# Fitting a helical minibinder to a UPF0033 domain

How does a small helical protein grip a surface that is part loop and part helix? On this UPF0033 domain-containing protein, the site mixes greasy side chains with exposed backbone and charged groups. A binder has to cover the first without stripping water from the others and leaving them unpaired.

The target sequence: MVDSSSPLNGVRGKAEQAHRIVDCIGLYCPVPVLNTRQEMDKLAVGEILEVLADDPAAEEDLKAWAKRSGQRILETETTGEGMRFLIKKQK

The starting 93-residue minibinder: SKERKRNLKELRMIKRTLEVLIKLFKKAVEKMDITDKDLKMIKDFVKESKKIIKLIKEALKNPKDKKVKTIRKMFEKLSKRFKPVYEKYLNIN

Computed backbone of the complex, before any changes:
């Protein structure tokens, strides 16, 4: 196993692999957060959810949801279709 | 044009979002104990959503900015009005 570096280094590590993907492309608020919450409930603590969304509000909404729910956003990436989020289940 | 493409995308996103929400609420009504007051709110949501979807279907034929703006405002008002039932009934799996 390769040792994980600090969060400051931001490079891909083992945590970047998603255990589940939720595709919210083409959906406005509140559906991306609703689908994310539903799929996160199916994960074990420590597992990672990948979320795809193109609602301009999705980043703000998912960040607020993650803070409220105690989950951790590992990555936020702009893609050709919209945005991609990796969210780790903390609890 | 870029404006036409943006207008079409927005209309399609609103329509798909409302279709998903209608489906989720119908499932919730089948599975949950819902007060008469909240059931009326859900029925109102579905009725208004179908009205907006009908307007979207016509607008997709010629998506002029004014018509799209009107539909956007209707969608925003709907979302704000029905946010309490979203939280109460759609978070449960």
């Amino acid at each position: 196993m390769v040792d994980s570096s600090s969060p400051l280094n931001g490079v891909r590590g083992k945590a970047e692999q998603a255990h589940r993907i939720v595709d919210c492309i083409g959906l406005y608020c509140p559906v991306p957060v609703l689908n994310t919450r539903q799929e996160m409930d199916k994960l074990a603590v420590g597992e990672i959810l990948e979320v795809l969304a193109d609602d301009p509000a999705a980043e703000e909404d998912l960040k607020a949801w993650a803070k409220r729910s105690g989950q951790r956003i590992l990555e936020t990436e702009t893609t050709g279709e919209g945005m991609r989020f990796l969210i780790k289940k903390q609890k | 044009s870029k404006e036409r493409k943006r207008n079409l995308k927005e209309l399609r996103m609103i329509k798909r979002t409302l279709e998903v929400l209608i489906k989720l609420f119908k499932k919730a009504v089948e599975k949950m104990d819902i007060t008469d007051k909240d059931l009326k709110m859900i029925k109102d949501f579905v009725k208004e959503s179908k009205k907006i979807i009908k307007l979207i279907k016509e607008a997709l034929k010629n998506p002029k900015d004014k018509k799209v703006k009107t539909i956007r405002k209707m969608f925003e008002k709907l979302s704000k009005r029905f946010k309490p039932v979203y939280e109460k009934y759609l978070n449960i799996n």

All structures and binding effects here are model predictions, and experiments might show something different. Each step mutates the working design, meaning the best binder so far.

## Along the target's loop and neighbouring helix

Asparagine in place of binder Lys9 is predicted to give poorer binding. The lysine forms a salt bridge with target Asp54, which a shorter, neutral amide cannot reproduce. That may be the cause, though the variant has no reliable pose to inspect.

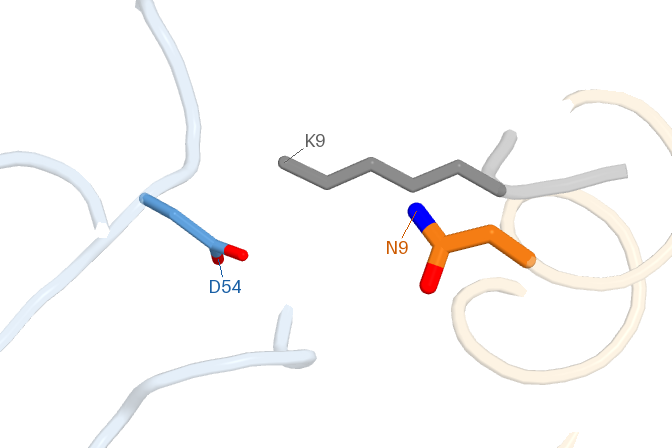
Asparagine in place of Lys9 near target Asp54, with the old side chain gray, the new one orange and the target's residues blue. The close-ups each come from a single predicted structure, whose polar contacts are dashed; the text follows the consensus of the predictions, so the two can differ.

With methionine in place of Leu21, isoleucine in place of Ser79 and tyrosine in place of Ile92, recognition is expected to improve greatly. Met21 keeps leucine's contacts with target Pro30 and Val31, while the other two positions gain their first steady contacts. Ile79 meets Pro30, and Tyr92 lies against target Pro30, Val33, Leu34, Asp61 and Arg68, hydrogen bonding to Asp61 and, through backbone, to Arg68. Broader coverage plausibly helps, but the credit cannot be divided. All three mutations enter the working design.

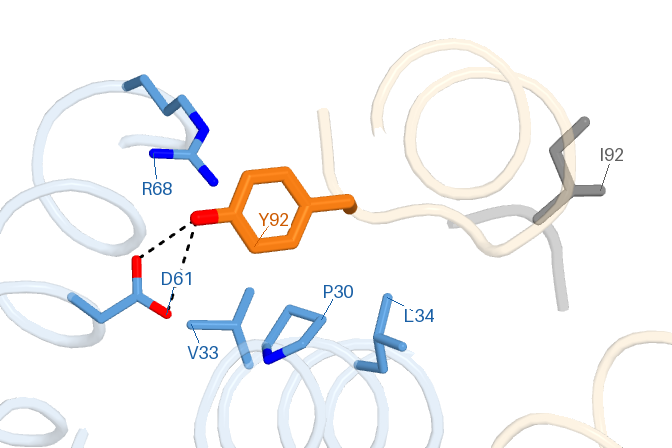
Tyrosine in place of Ile92 among target Pro30, Val33, Leu34, Asp61 and Arg68, with the old binder laid onto the new pose.

Glutamine in place of Arg16 reduces predicted binding. Arginine hydrogen bonds to the backbone of target Ile25 and rests on Leu27, whereas glutamine only grazes Gly26 and Leu27, apparently lacking the reach. Binder Tyr92 also loses hold of target Asp61.

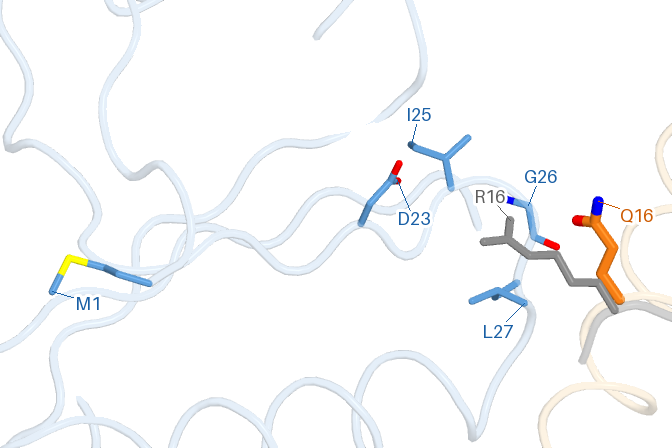
Glutamine in place of Arg16 beside target Ile25, Gly26 and Leu27.

A binder carrying lysine in place of Thr17, glycine in place of Leu24 and alanine in place of Tyr92 falls far short of the working design in modelled binding. Its pose is uncertain. Threonine's hydrogen bond to the backbone of target Tyr28, leucine's contact with target Leu34 and the tyrosine's broad footprint are all at stake, so any could be responsible.

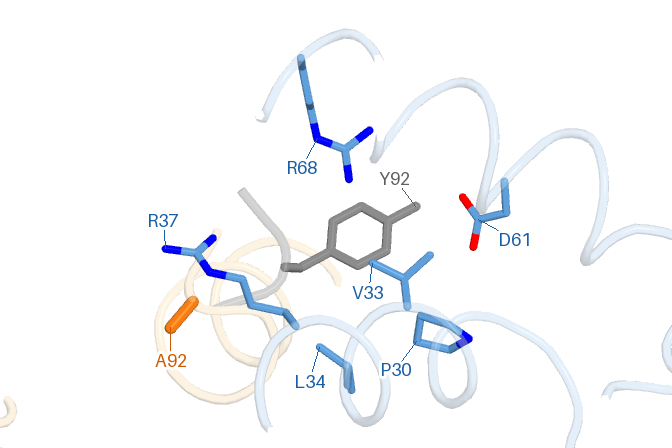
Alanine in place of Tyr92, laid onto the earlier pose near target Pro30, Leu34, Asp61 and Arg68.

Threonine in place of Arg16, asparagine in place of Lys27 and valine in place of Leu90 are predicted to make a much poorer binder. Thr16 still meets target Leu27 but lacks the bond to Ile25, and binder Tyr92 slips off target Asp61. Position 27 still brushes target Gln38, and position 90 still touches target Leu34, so the missing arginine is the likeliest suspect.

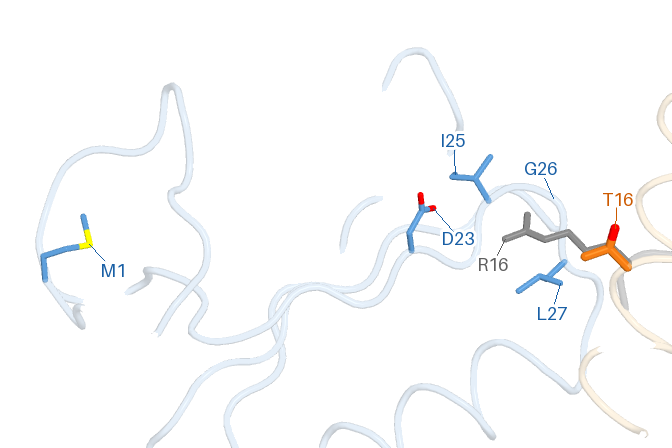
Threonine in place of Arg16 beside target Ile25, Gly26 and Leu27.

## The binder's tail and the contacts around target Tyr28 and Pro30

The variant with glutamine in place of Asn93 is computed to bind less well. Asparagine skims target Arg37 and Arg68, and the longer glutamine skims only Arg68. Such faint contacts do not really explain the drop.

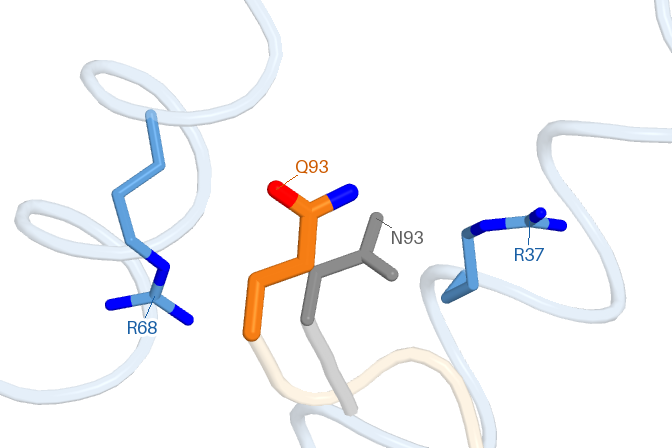
Glutamine in place of Asn93 near target Arg37 and Arg68.

Modelling leucine in place of Met13 with isoleucine in place of Phe75 suggests far poorer binding. Methionine lies along target Gly26, Leu27 and Tyr28, and phenylalanine also meets Tyr28. Branched replacements may fit this loop badly, but the variant cannot be placed with confidence and the two effects cannot be separated.

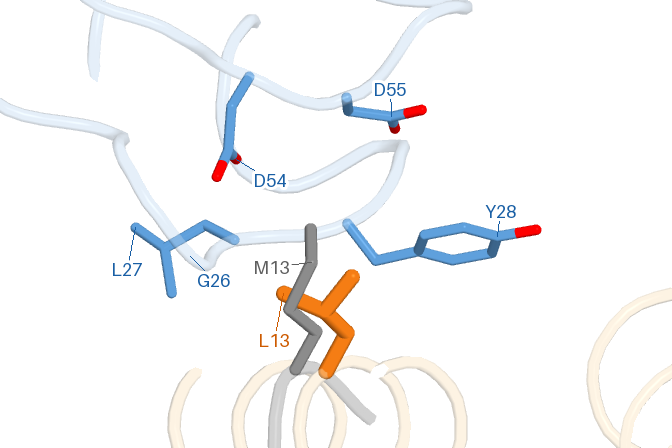
Leucine in place of Met13 near target Gly26, Leu27 and Tyr28.

Put glutamine in place of Asn91 and valine in place of Tyr92, and recognition is expected to deteriorate sharply. Gln91 keeps the contact with target Arg37 and adds a hydrogen bond to it. Val92, however, retains only target Leu34 from the tyrosine's whole patch, a loss that probably outweighs the new bond.

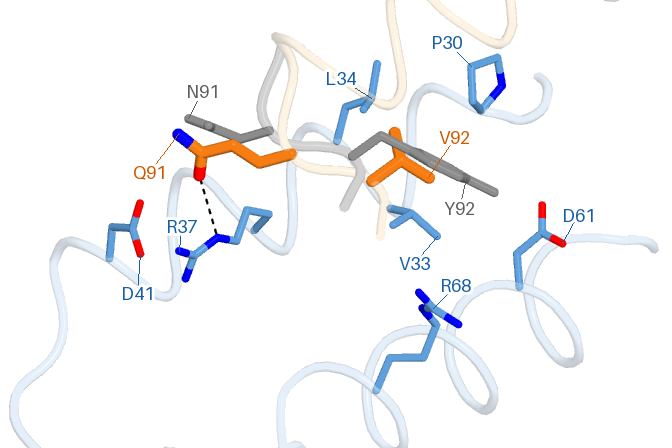
Valine in place of Tyr92 and glutamine in place of Asn91, with target Leu34, Arg37, Asp61 and Arg68.

Together, methionine in place of Glu3 and tryptophan in place of Tyr86 boost predicted binding. Position 3 has no lasting target contact before or after, while both rings at position 86 sit on target Pro30. Proline stacks well against aromatic faces, so the larger indole is a plausible contributor, though it is not tested alone. Both mutations are carried forward.

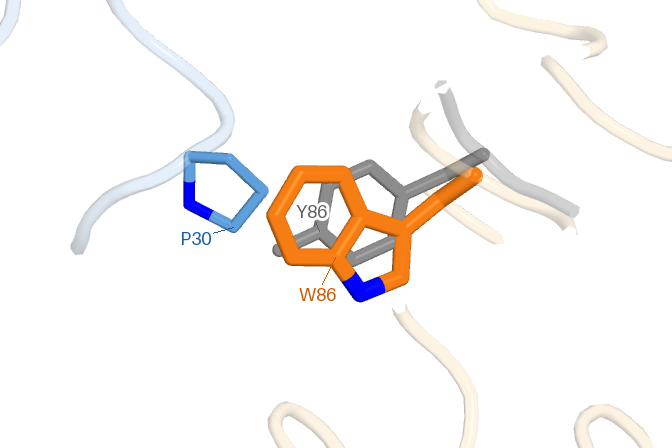
Tryptophan in place of Tyr86 against target Pro30.

With isoleucine in place of Met13, the binder heavily underperforms the working design in computed binding. Isoleucine touches the same target residues, Gly26, Leu27 and Tyr28, but the salt bridge from binder Lys9 to target Asp54 disappears. Branching near the backbone may keep the helix from settling against the loop.

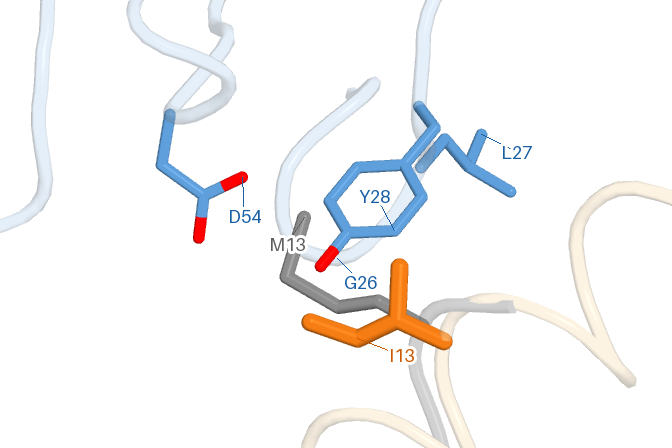
Isoleucine in place of Met13 with target Gly26, Leu27, Tyr28 and Asp54.

Glutamine in place of Glu10 and aspartate in place of Tyr92 are predicted to leave the binder weaker. Position 10 loosens its contact with target Tyr28, and Asp92 gives up the tyrosine's patch for a glancing touch on target Arg37. Binder Asn93 also loses a hydrogen bond it now makes to target Arg68. New contacts, including a hydrogen bond from binder Arg72 to target Tyr28, apparently do not compensate.

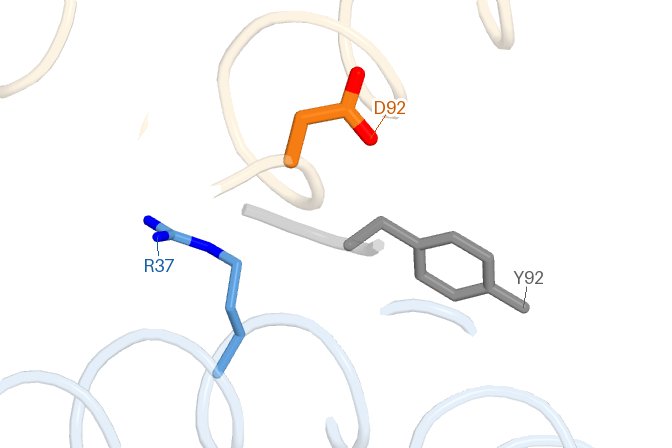
Aspartate in place of Tyr92 near target Arg37, with the old binder laid onto the new pose.

## The faces of the binder's first and third helices

The variant with glutamine in place of Lys9, leucine in place of Arg16 and arginine in place of Lys27 is computed to bind far worse. No dependable pose emerges. Lys27 hardly reaches target Gln38, so the likelier costs are losing the charge that pairs with target Asp54 and the donor that bonds to target Ile25.

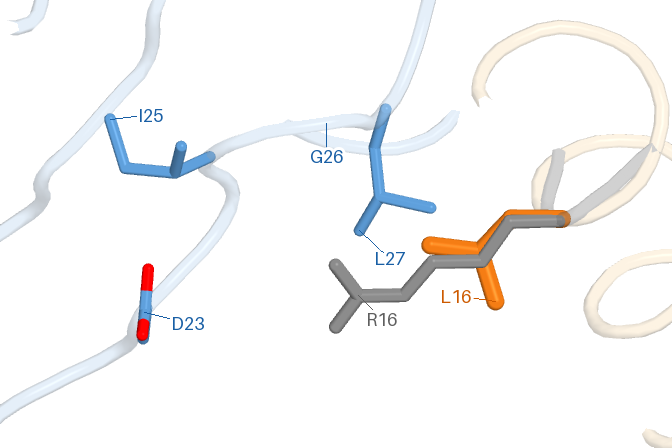
Leucine in place of Arg16, laid onto the earlier pose beside target Ile25, Gly26 and Leu27.

Modelling phenylalanine in place of Leu90 suggests poorer binding. The ring keeps the contact with target Leu34, and the residue gains a backbone hydrogen bond to target Arg37. But binder Asn93 loses its bonds to target Arg37 and Arg68, and binder Tyr92 no longer rests on target Asp61. The extra bulk may displace the tail.

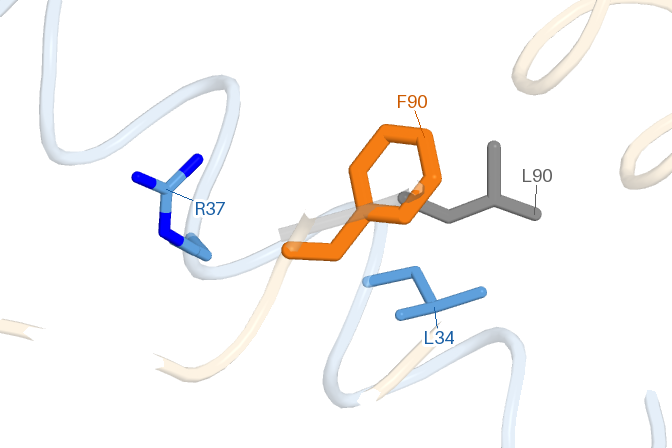
Phenylalanine in place of Leu90 with target Leu34 and Arg37.

With glutamate in place of Trp86, recognition is expected to deteriorate. Glutamate still touches target Pro30 and also reaches Leu34, but binder Tyr92 leaves target Pro30, Val33 and Leu34. Despite some new contacts elsewhere, a carboxylate seems a poor substitute for a ring on this nonpolar surface.

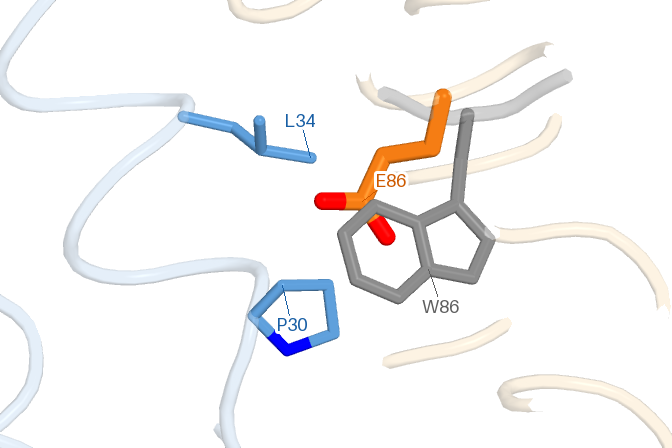
Glutamate in place of Trp86 with target Pro30 and Leu34.

Tyrosine in place of Arg16, tryptophan in place of Thr17 and threonine in place of Asn93 greatly reduce predicted binding. All three original residues make hydrogen bonds: Arg16 and Thr17 to the target loop's backbone, and Asn93 to target Arg37 and Arg68. Two large rings may also crowd the loop, although without a trustworthy pose that remains a guess.

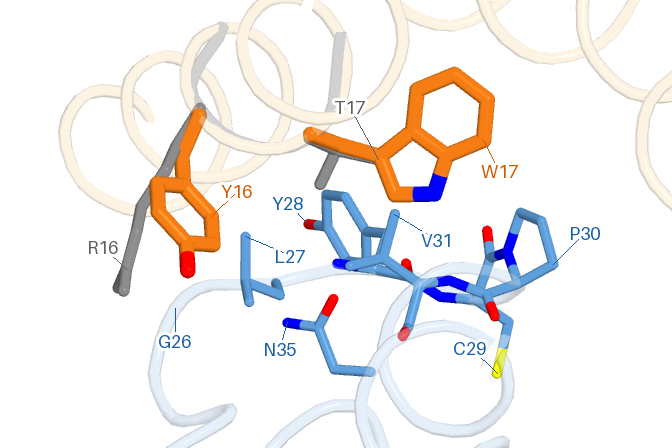
Tryptophan in place of Thr17 and tyrosine in place of Arg16, laid onto the earlier pose along target Gly26 to Val31.

## Around the target's helices and back to its loop

A binder carrying leucine in place of Asn91 outperforms the working design in modelled binding. Asparagine only brushes target Leu34 and Arg37, whereas leucine nestles against Val33, Leu34 and Trp65 and makes a backbone hydrogen bond to Arg37. Binder Tyr92 shifts from target Pro30 and Val33 to Trp65, and binder Met21 reaches target Leu34. The added hydrophobic burial appears to outweigh the loss of the Lys9 salt bridge, and Leu91 is kept.

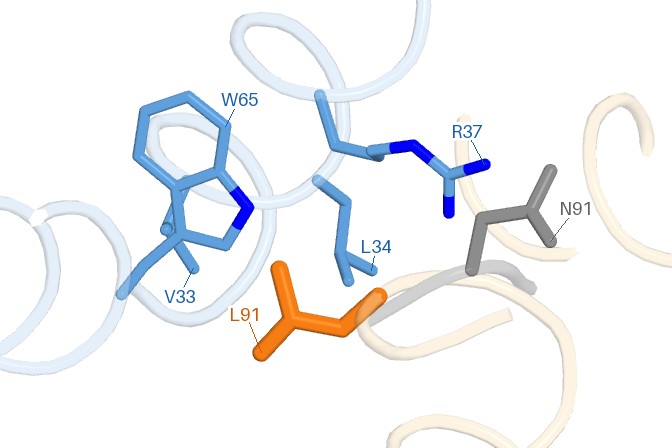
Leucine in place of Asn91 among target Val33, Leu34, Arg37 and Trp65.

Tyrosine in place of Lys27 is predicted to leave binding about the same. Lysine scarcely touches target Gln38, and tyrosine finds no steady partner, as suits a peripheral position. Binder Asn93 loses its backbone bond to target Arg37 at no evident cost. The working design keeps Lys27.

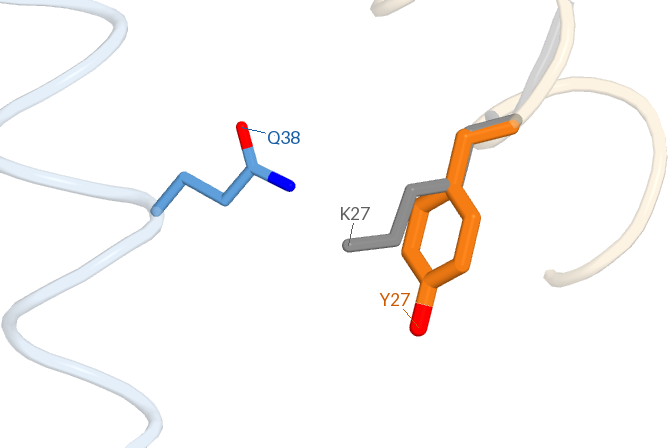
Tyrosine in place of Lys27 near target Gln38.

The variant with glutamine in place of Met13 and phenylalanine in place of Tyr92 is computed to bind about equally well. Gln13 loses target Leu27 but keeps Gly26 and Tyr28, adding a hydrogen bond to the latter. Being flexible like methionine, it may follow the loop similarly. Phe92 keeps the tyrosine's contacts with target Trp65 and Arg68. Neither mutation is adopted.

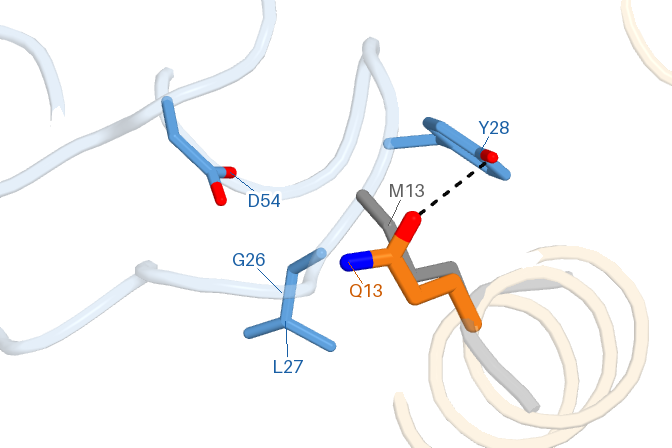
Glutamine in place of Met13 with target Gly26, Leu27 and Tyr28.

Modelling phenylalanine in place of Tyr92 alone suggests essentially unchanged binding. Either ring lies against target Trp65 and Arg68, so the hydroxyl seems dispensable in this arrangement of the tail. Tyr92 stays.

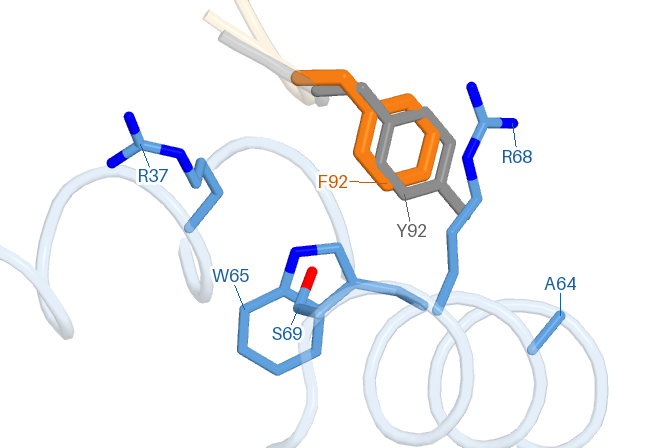
Phenylalanine in place of Tyr92 beside target Trp65 and Arg68.

## What this target wants

The best design of the series carries Met3, Met21, Ile79, Trp86, Leu91 and Tyr92. It is predicted to bind far better than the start, with a confidently modelled interface.

Its sequence: SKMRKRNLKELRMIKRTLEVMIKLFKKAVEKMDITDKDLKMIKDFVKESKKIIKLIKEALKNPKDKKVKTIRKMFEKLIKRFKPVWEKYLLYN

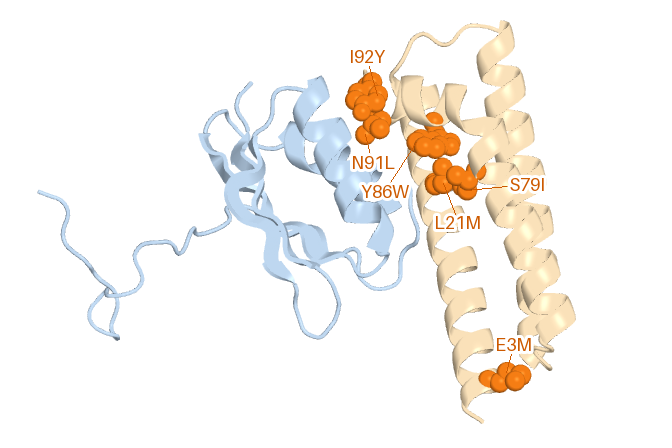
The final complex, with the target pale blue, the binder pale orange and side chains that differ from the start as orange spheres.

Along the target's loop, the predictions favor binder Arg16 and Thr17, which hydrogen bond to exposed backbone, with binder Glu10, Ile14 and Phe75 surrounding target Tyr28. Position 13 appears to need a long, flexible side chain such as methionine or glutamine. Lys9 is preferred over asparagine early on, although its salt bridge is absent from the final model.

Over target Pro30, Val31, Val33, Leu34 and Trp65, the predictions favor nonpolar cover: an aromatic ring at binder position 86, leucines at 90 and 91, and tyrosine or phenylalanine at 92. Binder Met21 and Ile79 add to that cover, though their separate contributions are unknown.

The same predictions argue against isoleucine at 13, a shorter side chain at 16, a negative charge at 86 and a bulky ring at 90. Every variant that strips the ring from position 92 also fares worse, though always alongside other mutations.